Scientist: The target is NosJ from Actinomycetes: MTSQRTTPRTPDGVPDLQEELAGLLQEDDPRRRLDSLETVVVLSYFARQAPGRTLPELPDAPRTIEGWVTWADQRSSAS

The starting minibinder is: SMTREEIGRAALRILALEREARRTGDPALAEEVRRGKRELDRQMREFEREEASEEELFAFLVDYYIRNGPEQ

Predicted starting complex, target first:
């Protein structure tokens, strides 16, 4: 009997960021515009995950979960 | 008008209520969250106009949430 593994993680143990943010915000639509408080939550998430990581300034901060995933991917690649 | 610390506490309360509202599907909680967010937005705009830039307030709120918000 095959067990269900419903973890939000990729096969190499790296969390699926879109799923992580969706769970964090309890938001299923990655294109919905996030409000100011939701943006604080996402900024806090990244600050906790990688202390010292440069976070976007408010005017440049992404407005959607999808935008945050893209932002994180670009920062990871640029390192 | 509200101080920076009062805004931070209100933000924590509203976010906790929002998590509960989404978890339970309770429409009364969802309405309370919407009303609280509207009032908090008014207070944040007033604070920004009178006391600090939007960027300064958000930096404070992020730090406040890290220190006082739920664990990841």
């Amino acid at each position: 009997m095959t067990s269900q593994r419903t973890t939000p993680r990729t096969p190499d143990g790296v969390p699926d960021l879109q799923e992580e943010l969706a769970g964090l915000l309890q938001e299923d639509d990655p294109r919905r515009r996030l409000d100011s408080l939701e943006t604080v939550v996402v900024l806090s998430y990244f600050a906790r995950q990688a202390p010292g990581r440069t976070l976007p300034e408010l005017p440049d901060a992404p407005r959607t979960i999808e935008g945050w995933v893209t932002w994180a991917d670009q920062r990871s690649s640029a390192s | 008008s509200m101080t920076r610390e009062e805004i931070g506490r209100a933000a924590l309360r509203i976010l906790a209520l929002e998590r509960e509202a989404r978890r339970t599907g309770d429409p009364a909680l969802a309405e309370e969250v919407r009303r609280g967010k509207r009032e908090l937005d008014r207070q944040m705009r007033e604070f920004e106009r009178e006391e600090a830039s939007e960027e300064e307030l958000f930096a404070f709120l992020v730090d406040y949430y890290i220190r006082n918000g739920p664990e990841q």

Colleague: The complexes are computer models, so every structure and binding outcome is predicted rather than measured.

Scientist: Is predicted binding gained or reduced with V62L, I66L and E71Q in the binder?

Colleague: Reduced. In the binder's third helix, Leu62 loses valine's contact with target Val40, and backbone hydrogen bonds from positions 62 and 66 to target Ser44 and Arg48 disappear. Branching farther from the backbone may fit less snugly. Position 71 still only grazes the target.

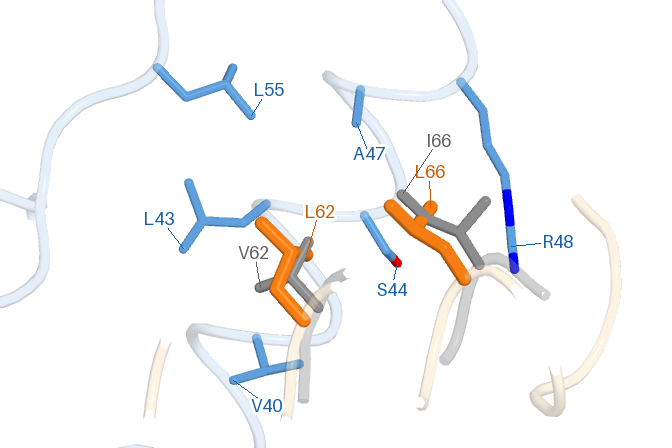
V62L and I66L near target Val40, Ser44 and Arg48, with old side chains gray, new ones orange and target residues blue. Each close-up shows one of several predicted models, with close polar atoms joined by dashes; the description keeps to bonds found in a majority of the models.

Scientist: Does the E55Q, V62R, G69D variant hold on as well in the model?

Colleague: No, far less well, and its placement is uncertain. Arg62 may suit the greasy surface of target Val40 and Leu43 poorly, though the other replacements could contribute.

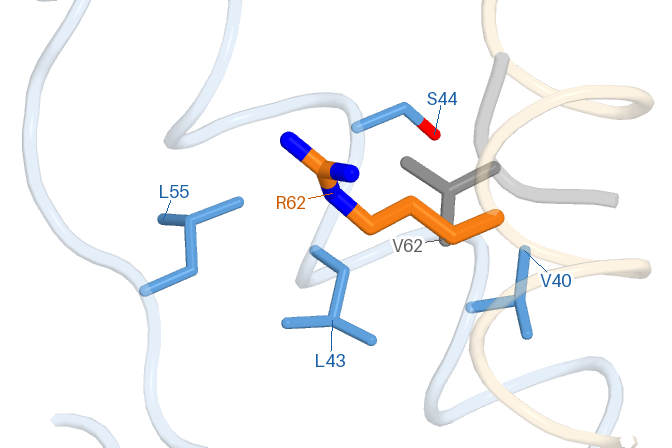
V62R near target Val40, Leu43 and Ser44.

Scientist: Would E18W, F58S and V62I be expected to loosen the grip?

Colleague: Yes, greatly, and no reliable complex emerges. Serine removes the ring that lay against target Ser36, Val40 and Leu58, a plausible cost alongside the bulk added at binder position 18.

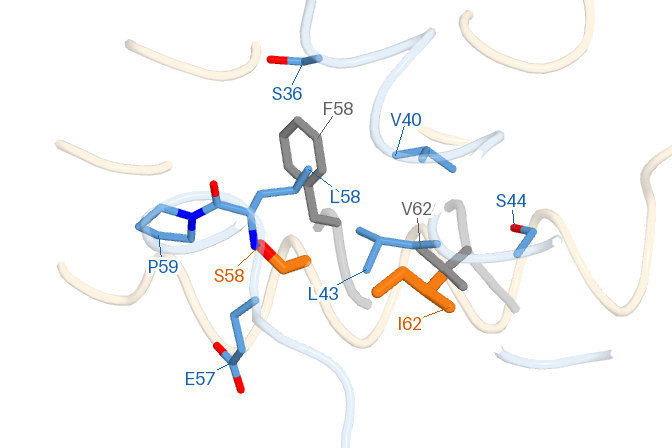
F58S and V62I near target Ser36, Val40 and Leu58.

Scientist: Where does E18Q, K37M, E54Q stand against the incumbent in predicted binding?

Colleague: Far behind, with no dependable docking. Methionine cannot keep binder Lys37's salt bridge to target Asp35, which may outweigh any relief from neutralizing binder Glu18 beside target Glu38.

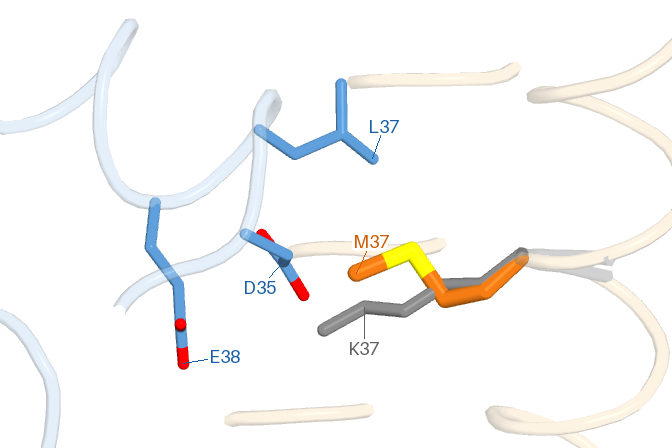
K37M near target Asp35, Leu37 and Glu38.

Scientist: Do R22F, E54R and P70E raise or lower computed binding?

Colleague: They lower it sharply, leaving the arrangement unresolved. In the binder's first helix, Arg22 hydrogen-bonded to the backbone of target Leu25 and paired with target Glu38. Phenylalanine's side chain can do neither, though its share of the loss is unknown.

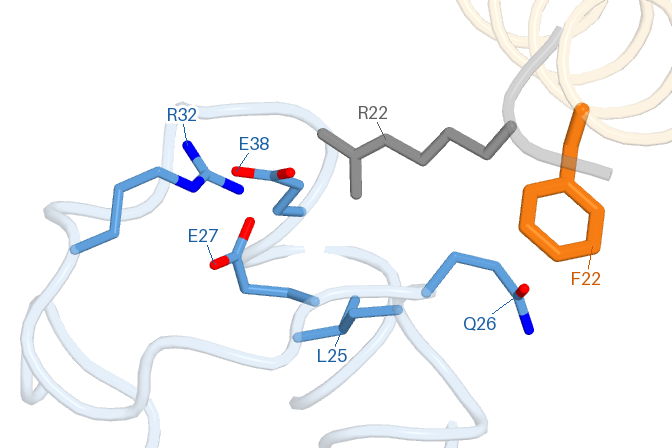
R22F near target Leu25, Gln26 and Glu38.

Scientist: With R22K, E48I and A52S, is the modelled hold as good as before?

Colleague: Yes, and even better, making this the incumbent. Lys22 keeps the bond to target Leu25, adds one to the backbone of target Gln26, and switches its salt bridge from Glu38 to Glu27. Binder Arg19 also bonds to target Gln26. The other replacements make no lasting contact, so lysine is the likeliest contributor, though it isn't tested alone.

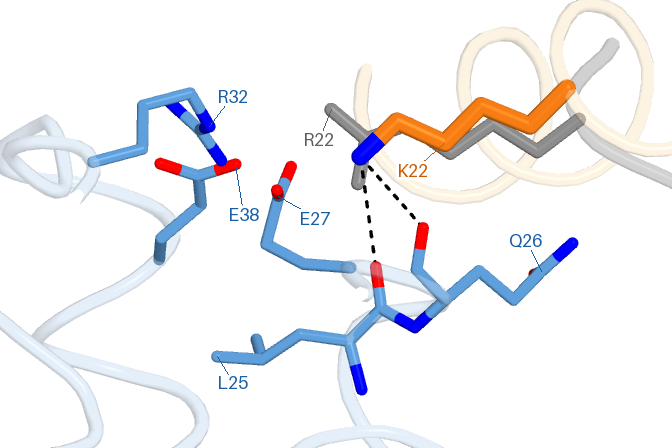
R22K near target Leu25, Gln26, Glu27 and Glu38.

Scientist: Would adding R23Q, K37R and Y65F weaken the predicted grip?

Colleague: Yes, severely. Arg37 bridges target Asp35 and Glu38 but stops resting on target Leu37, while Phe65 trades target Val41 for Leu37 and Val40. Gln23 makes no stable contact, and binder Arg19 and Lys22 lose hydrogen bonds to target Gln26 and Leu25, perhaps outweighing the extra salt bridge.

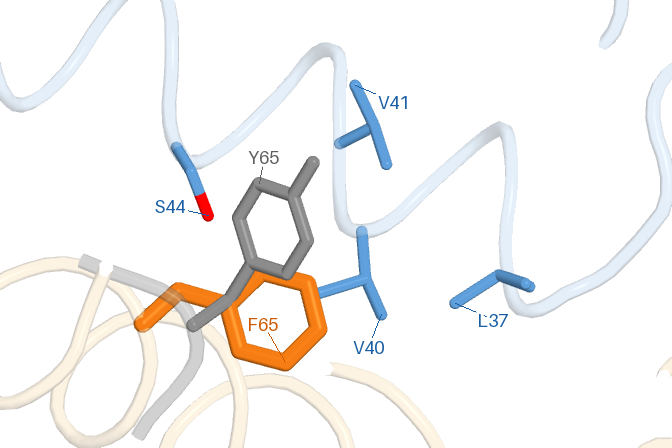
Y65F near target Leu37, Val40, Val41 and Ser44.

Scientist: Where do the predictions put K22M, F58Y and G69L?

Colleague: Far behind the incumbent, without a trustworthy placement. Methionine lacks the charged tip Lys22 offered target Leu25, Gln26 and Glu27. The effects of Tyr58's added hydroxyl and Leu69's bulk can't be separated from that.

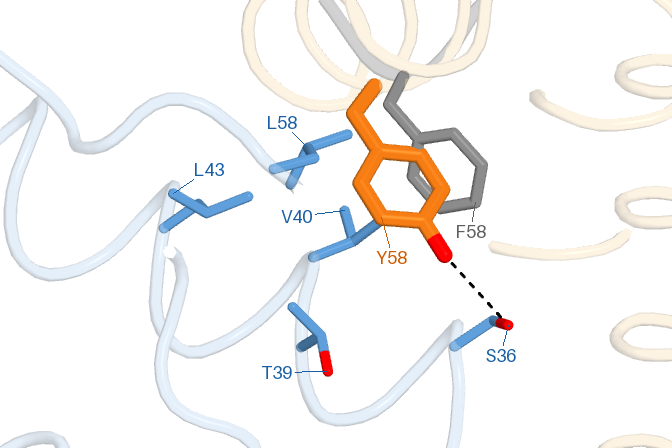
F58Y near target Ser36, Val40 and Leu58.

Scientist: Is modelled binding gained or reduced with L61I, V62A and I66E?

Colleague: Much reduced. Ile61 still meets target Val40, but the smaller Ala62 no longer does, and Glu66 only brushes target Ser44 and Arg48. Nonpolar coverage seems more useful here than an acid near that arginine.

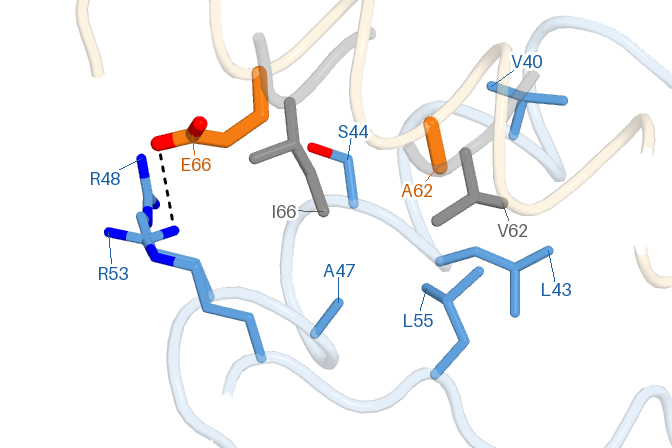
V62A and I66E near target Val40, Ser44 and Arg48.

Scientist: Is the L15F, E18D, Y65G variant predicted to hold on as well?

Colleague: No, far less well. Gly65 loses the ring covering target Val41 and Ser44, Phe15 exchanges target Leu37 for Leu25, and Asp18 still faces like-charged target Glu38. Disrupted hydrophobic packing is a likely cause.

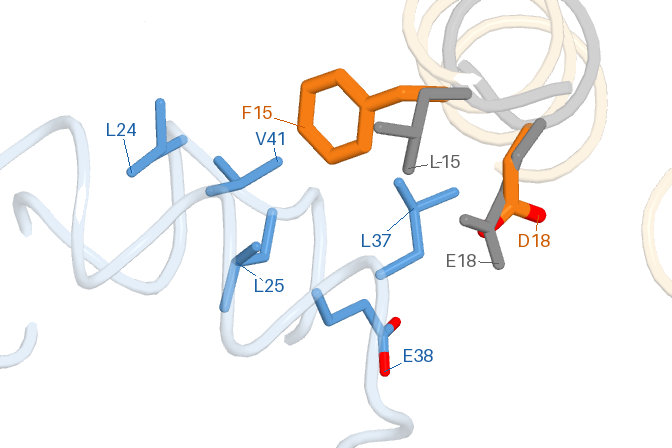
L15F and E18D near target Leu25, Leu37, Glu38 and Val41.

Scientist: Would L40F, V62Y and I66S lose grip in the model?

Colleague: Yes, a great deal, and the binder shifts. Phe40 reaches more of the target, but Tyr62 leaves target Val40, Leu43 and Ser44 for Phe46, Ala47 and Leu55, and Ser66 abandons target Ser44 and Arg48. Tyrosine may be too large for valine's place.

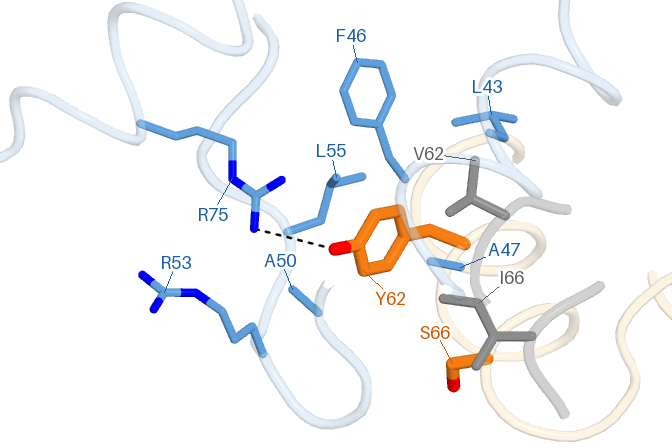
V62Y and I66S near target Phe46, Ala47 and Leu55, with the old binder laid onto the new pose.

Scientist: How does A11E, R19K, F58Y compare with the incumbent in predicted binding?

Colleague: It falls far behind. Tyr58 hydrogen-bonds to target Ser36, but Lys19 loses the bond to target Gln26, and Glu11 presses against target Leu37. A charge beside that leucine is probably costly.

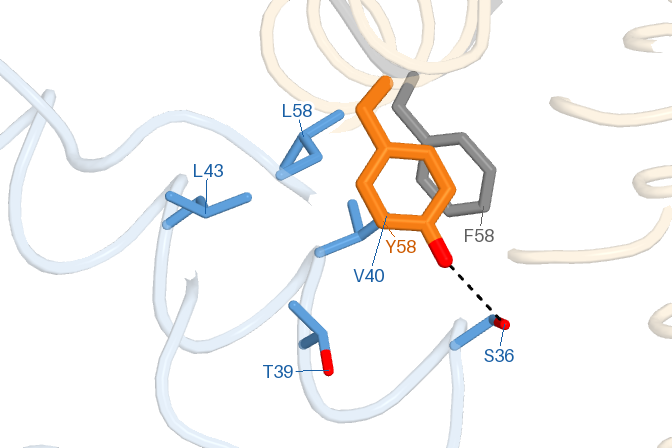
F58Y near target Ser36, Thr39 and Leu58.

Scientist: Does computed binding rise or fall with R19A, L40Y and E71V?

Colleague: It falls steeply. Ala19 gives up the bond to target Gln26, Tyr40 meets target Leu37 as leucine did, and Val71 loses a faint contact with target Arg48. These modest changes don't fully explain the drop.

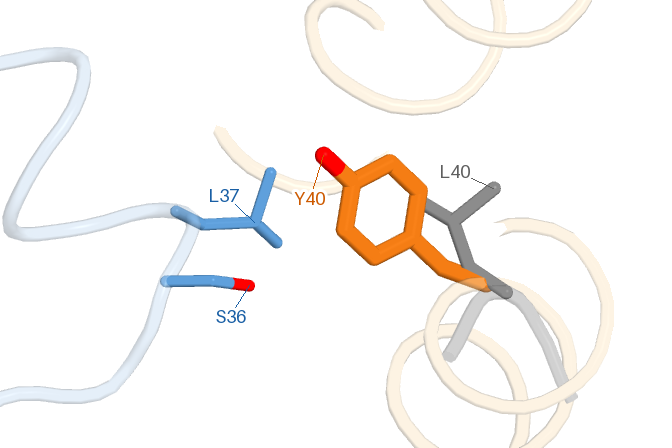
L40Y near target Ser36 and Leu37.

Scientist: Does the predicted hold stay as strong with K37E, L61A and I66E?

Colleague: No, it weakens greatly, and the binder docks differently. Glu37 pairs with target Arg63 in place of Asp35, which would presumably repel it. Ala61 only skims target Val40, and Glu66 loses target Ser44 and Arg48.

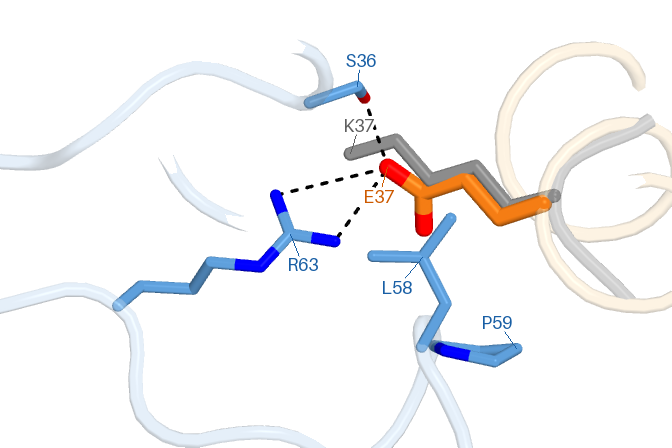
K37E near target Ser36, Leu58 and Arg63, with the old binder laid onto the new pose.

Scientist: Would L12V, E54K and F58Y be expected to cost grip?

Colleague: No, the predicted grip tightens, and this becomes the incumbent. Tyr58 keeps target Val40 and Leu58, Lys54 stays against target Leu58, and Val12 remains off the interface. Binder Ala11, Asp41 and Val62 gain contacts with target Leu37, Ser36 and Leu55, respectively, although backbone bonds to target Gln26 and Ser44 vanish. The gain may reflect overall seating, since F58Y also appears in weaker variants.

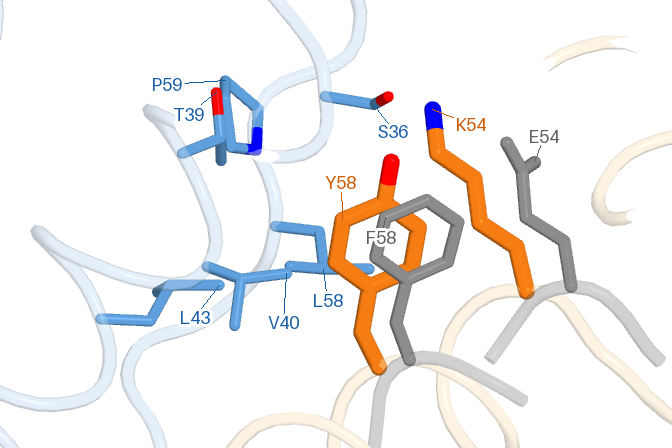
F58Y and E54K near target Val40 and Leu58.

Scientist: Where does E55Y, Y65R, I66M stand in predicted binding?

Colleague: Far behind the incumbent, with its position in doubt. Arg65 puts a charge where tyrosine covered target Val40, Val41 and Ser44, probably a poor match, though the other replacements may matter too.

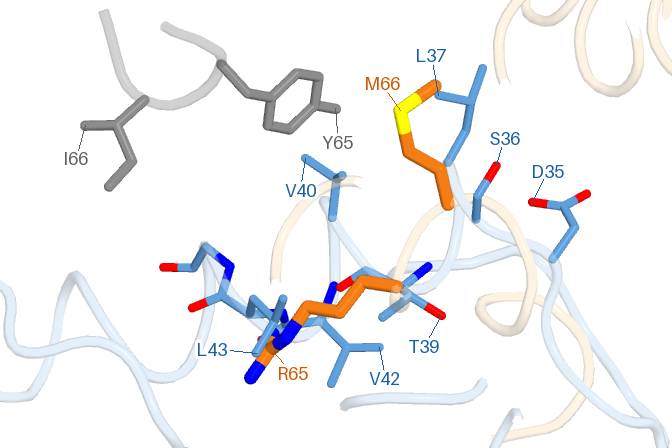
Y65R and I66M near target Val40, Leu43 and Ser44, with the variant laid onto the earlier design's pose.

Scientist: Is predicted binding gained or reduced with A11D, K22R and Q72H?

Colleague: Greatly reduced, and no convincing complex forms. Arginine at binder position 22 docks well in the starting design, so suspicion falls more on Asp11, charged beside target Leu37. His72 also alters a contact with target Arg48.

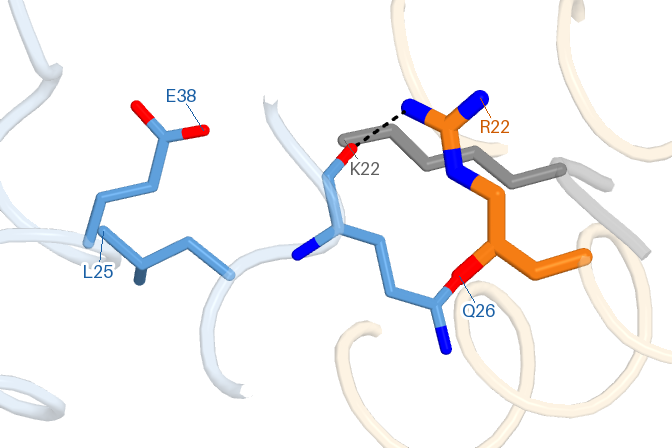
K22R near target Leu25, Gln26 and Glu38.

Scientist: Does D41T, Y58W, V62I hold on as well in the model?

Colleague: No, less well. Trp58 adds contacts with target Ser36 and Thr39, and Ile62 keeps valine's partners. But Thr41 loses the hydrogen bond to target Ser36, and binder Ala11 leaves target Leu37. The larger ring apparently doesn't compensate.

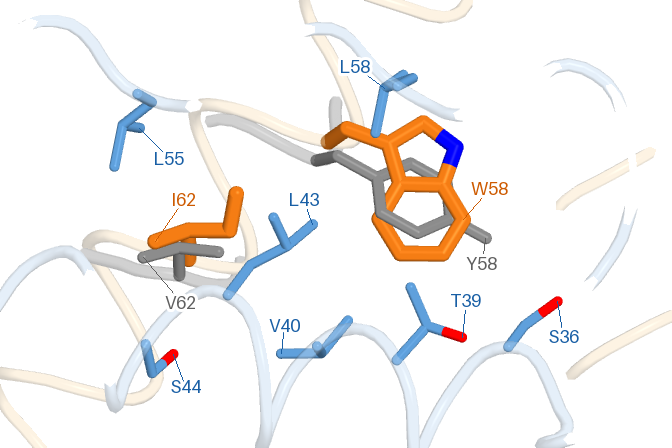
Y58W and V62I near target Ser36, Thr39, Val40 and Leu43.

Scientist: Which design is best overall?

Colleague: The one carrying L12V, R22K, E48I, A52S, E54K and F58Y, with a confidently modelled interface and far better predicted binding than the start: SMTREEIGRAAVRILALEREAKRTGDPALAEEVRRGKRELDRQMREFIREESSKEELYAFLVDYYIRNGPEQ

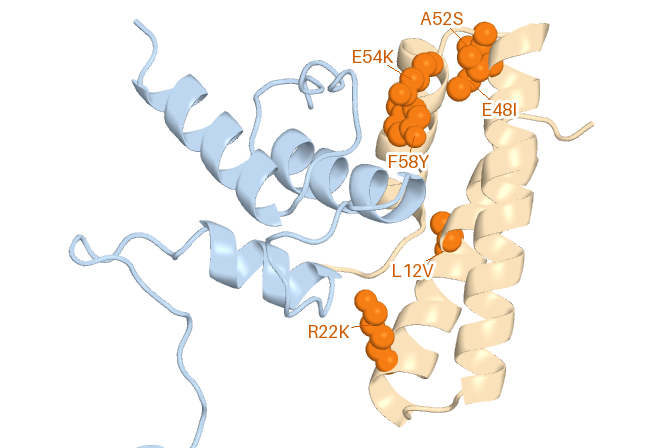
The final complex, with the target pale blue, the binder pale orange and side chains that differ from the start as orange spheres.

Scientist: What does this target want from a binder?

Colleague: The predictions favor nonpolar coverage of its helix from Leu37 to Ser44. Binder Ala11, Ile14, Leu15 and Leu40 surround target Leu37, while aromatic rings at 58 and 65, Leu61, a compact Val62 and Ile66 cover target Val40 through Arg48 and nearby Leu58. At the edges, they favor binder Lys22 bonding to the backbone of target Leu25, Lys37 pairing with target Asp35, and Asp41 bonding to target Ser36.

They disfavor charges at binder positions 11, 62, 65 and 66, much larger side chains at 62, lost rings at 58 or 65, and losing the positive charge at 22 or 37. Because the replacements come in groups, each preference remains an inference.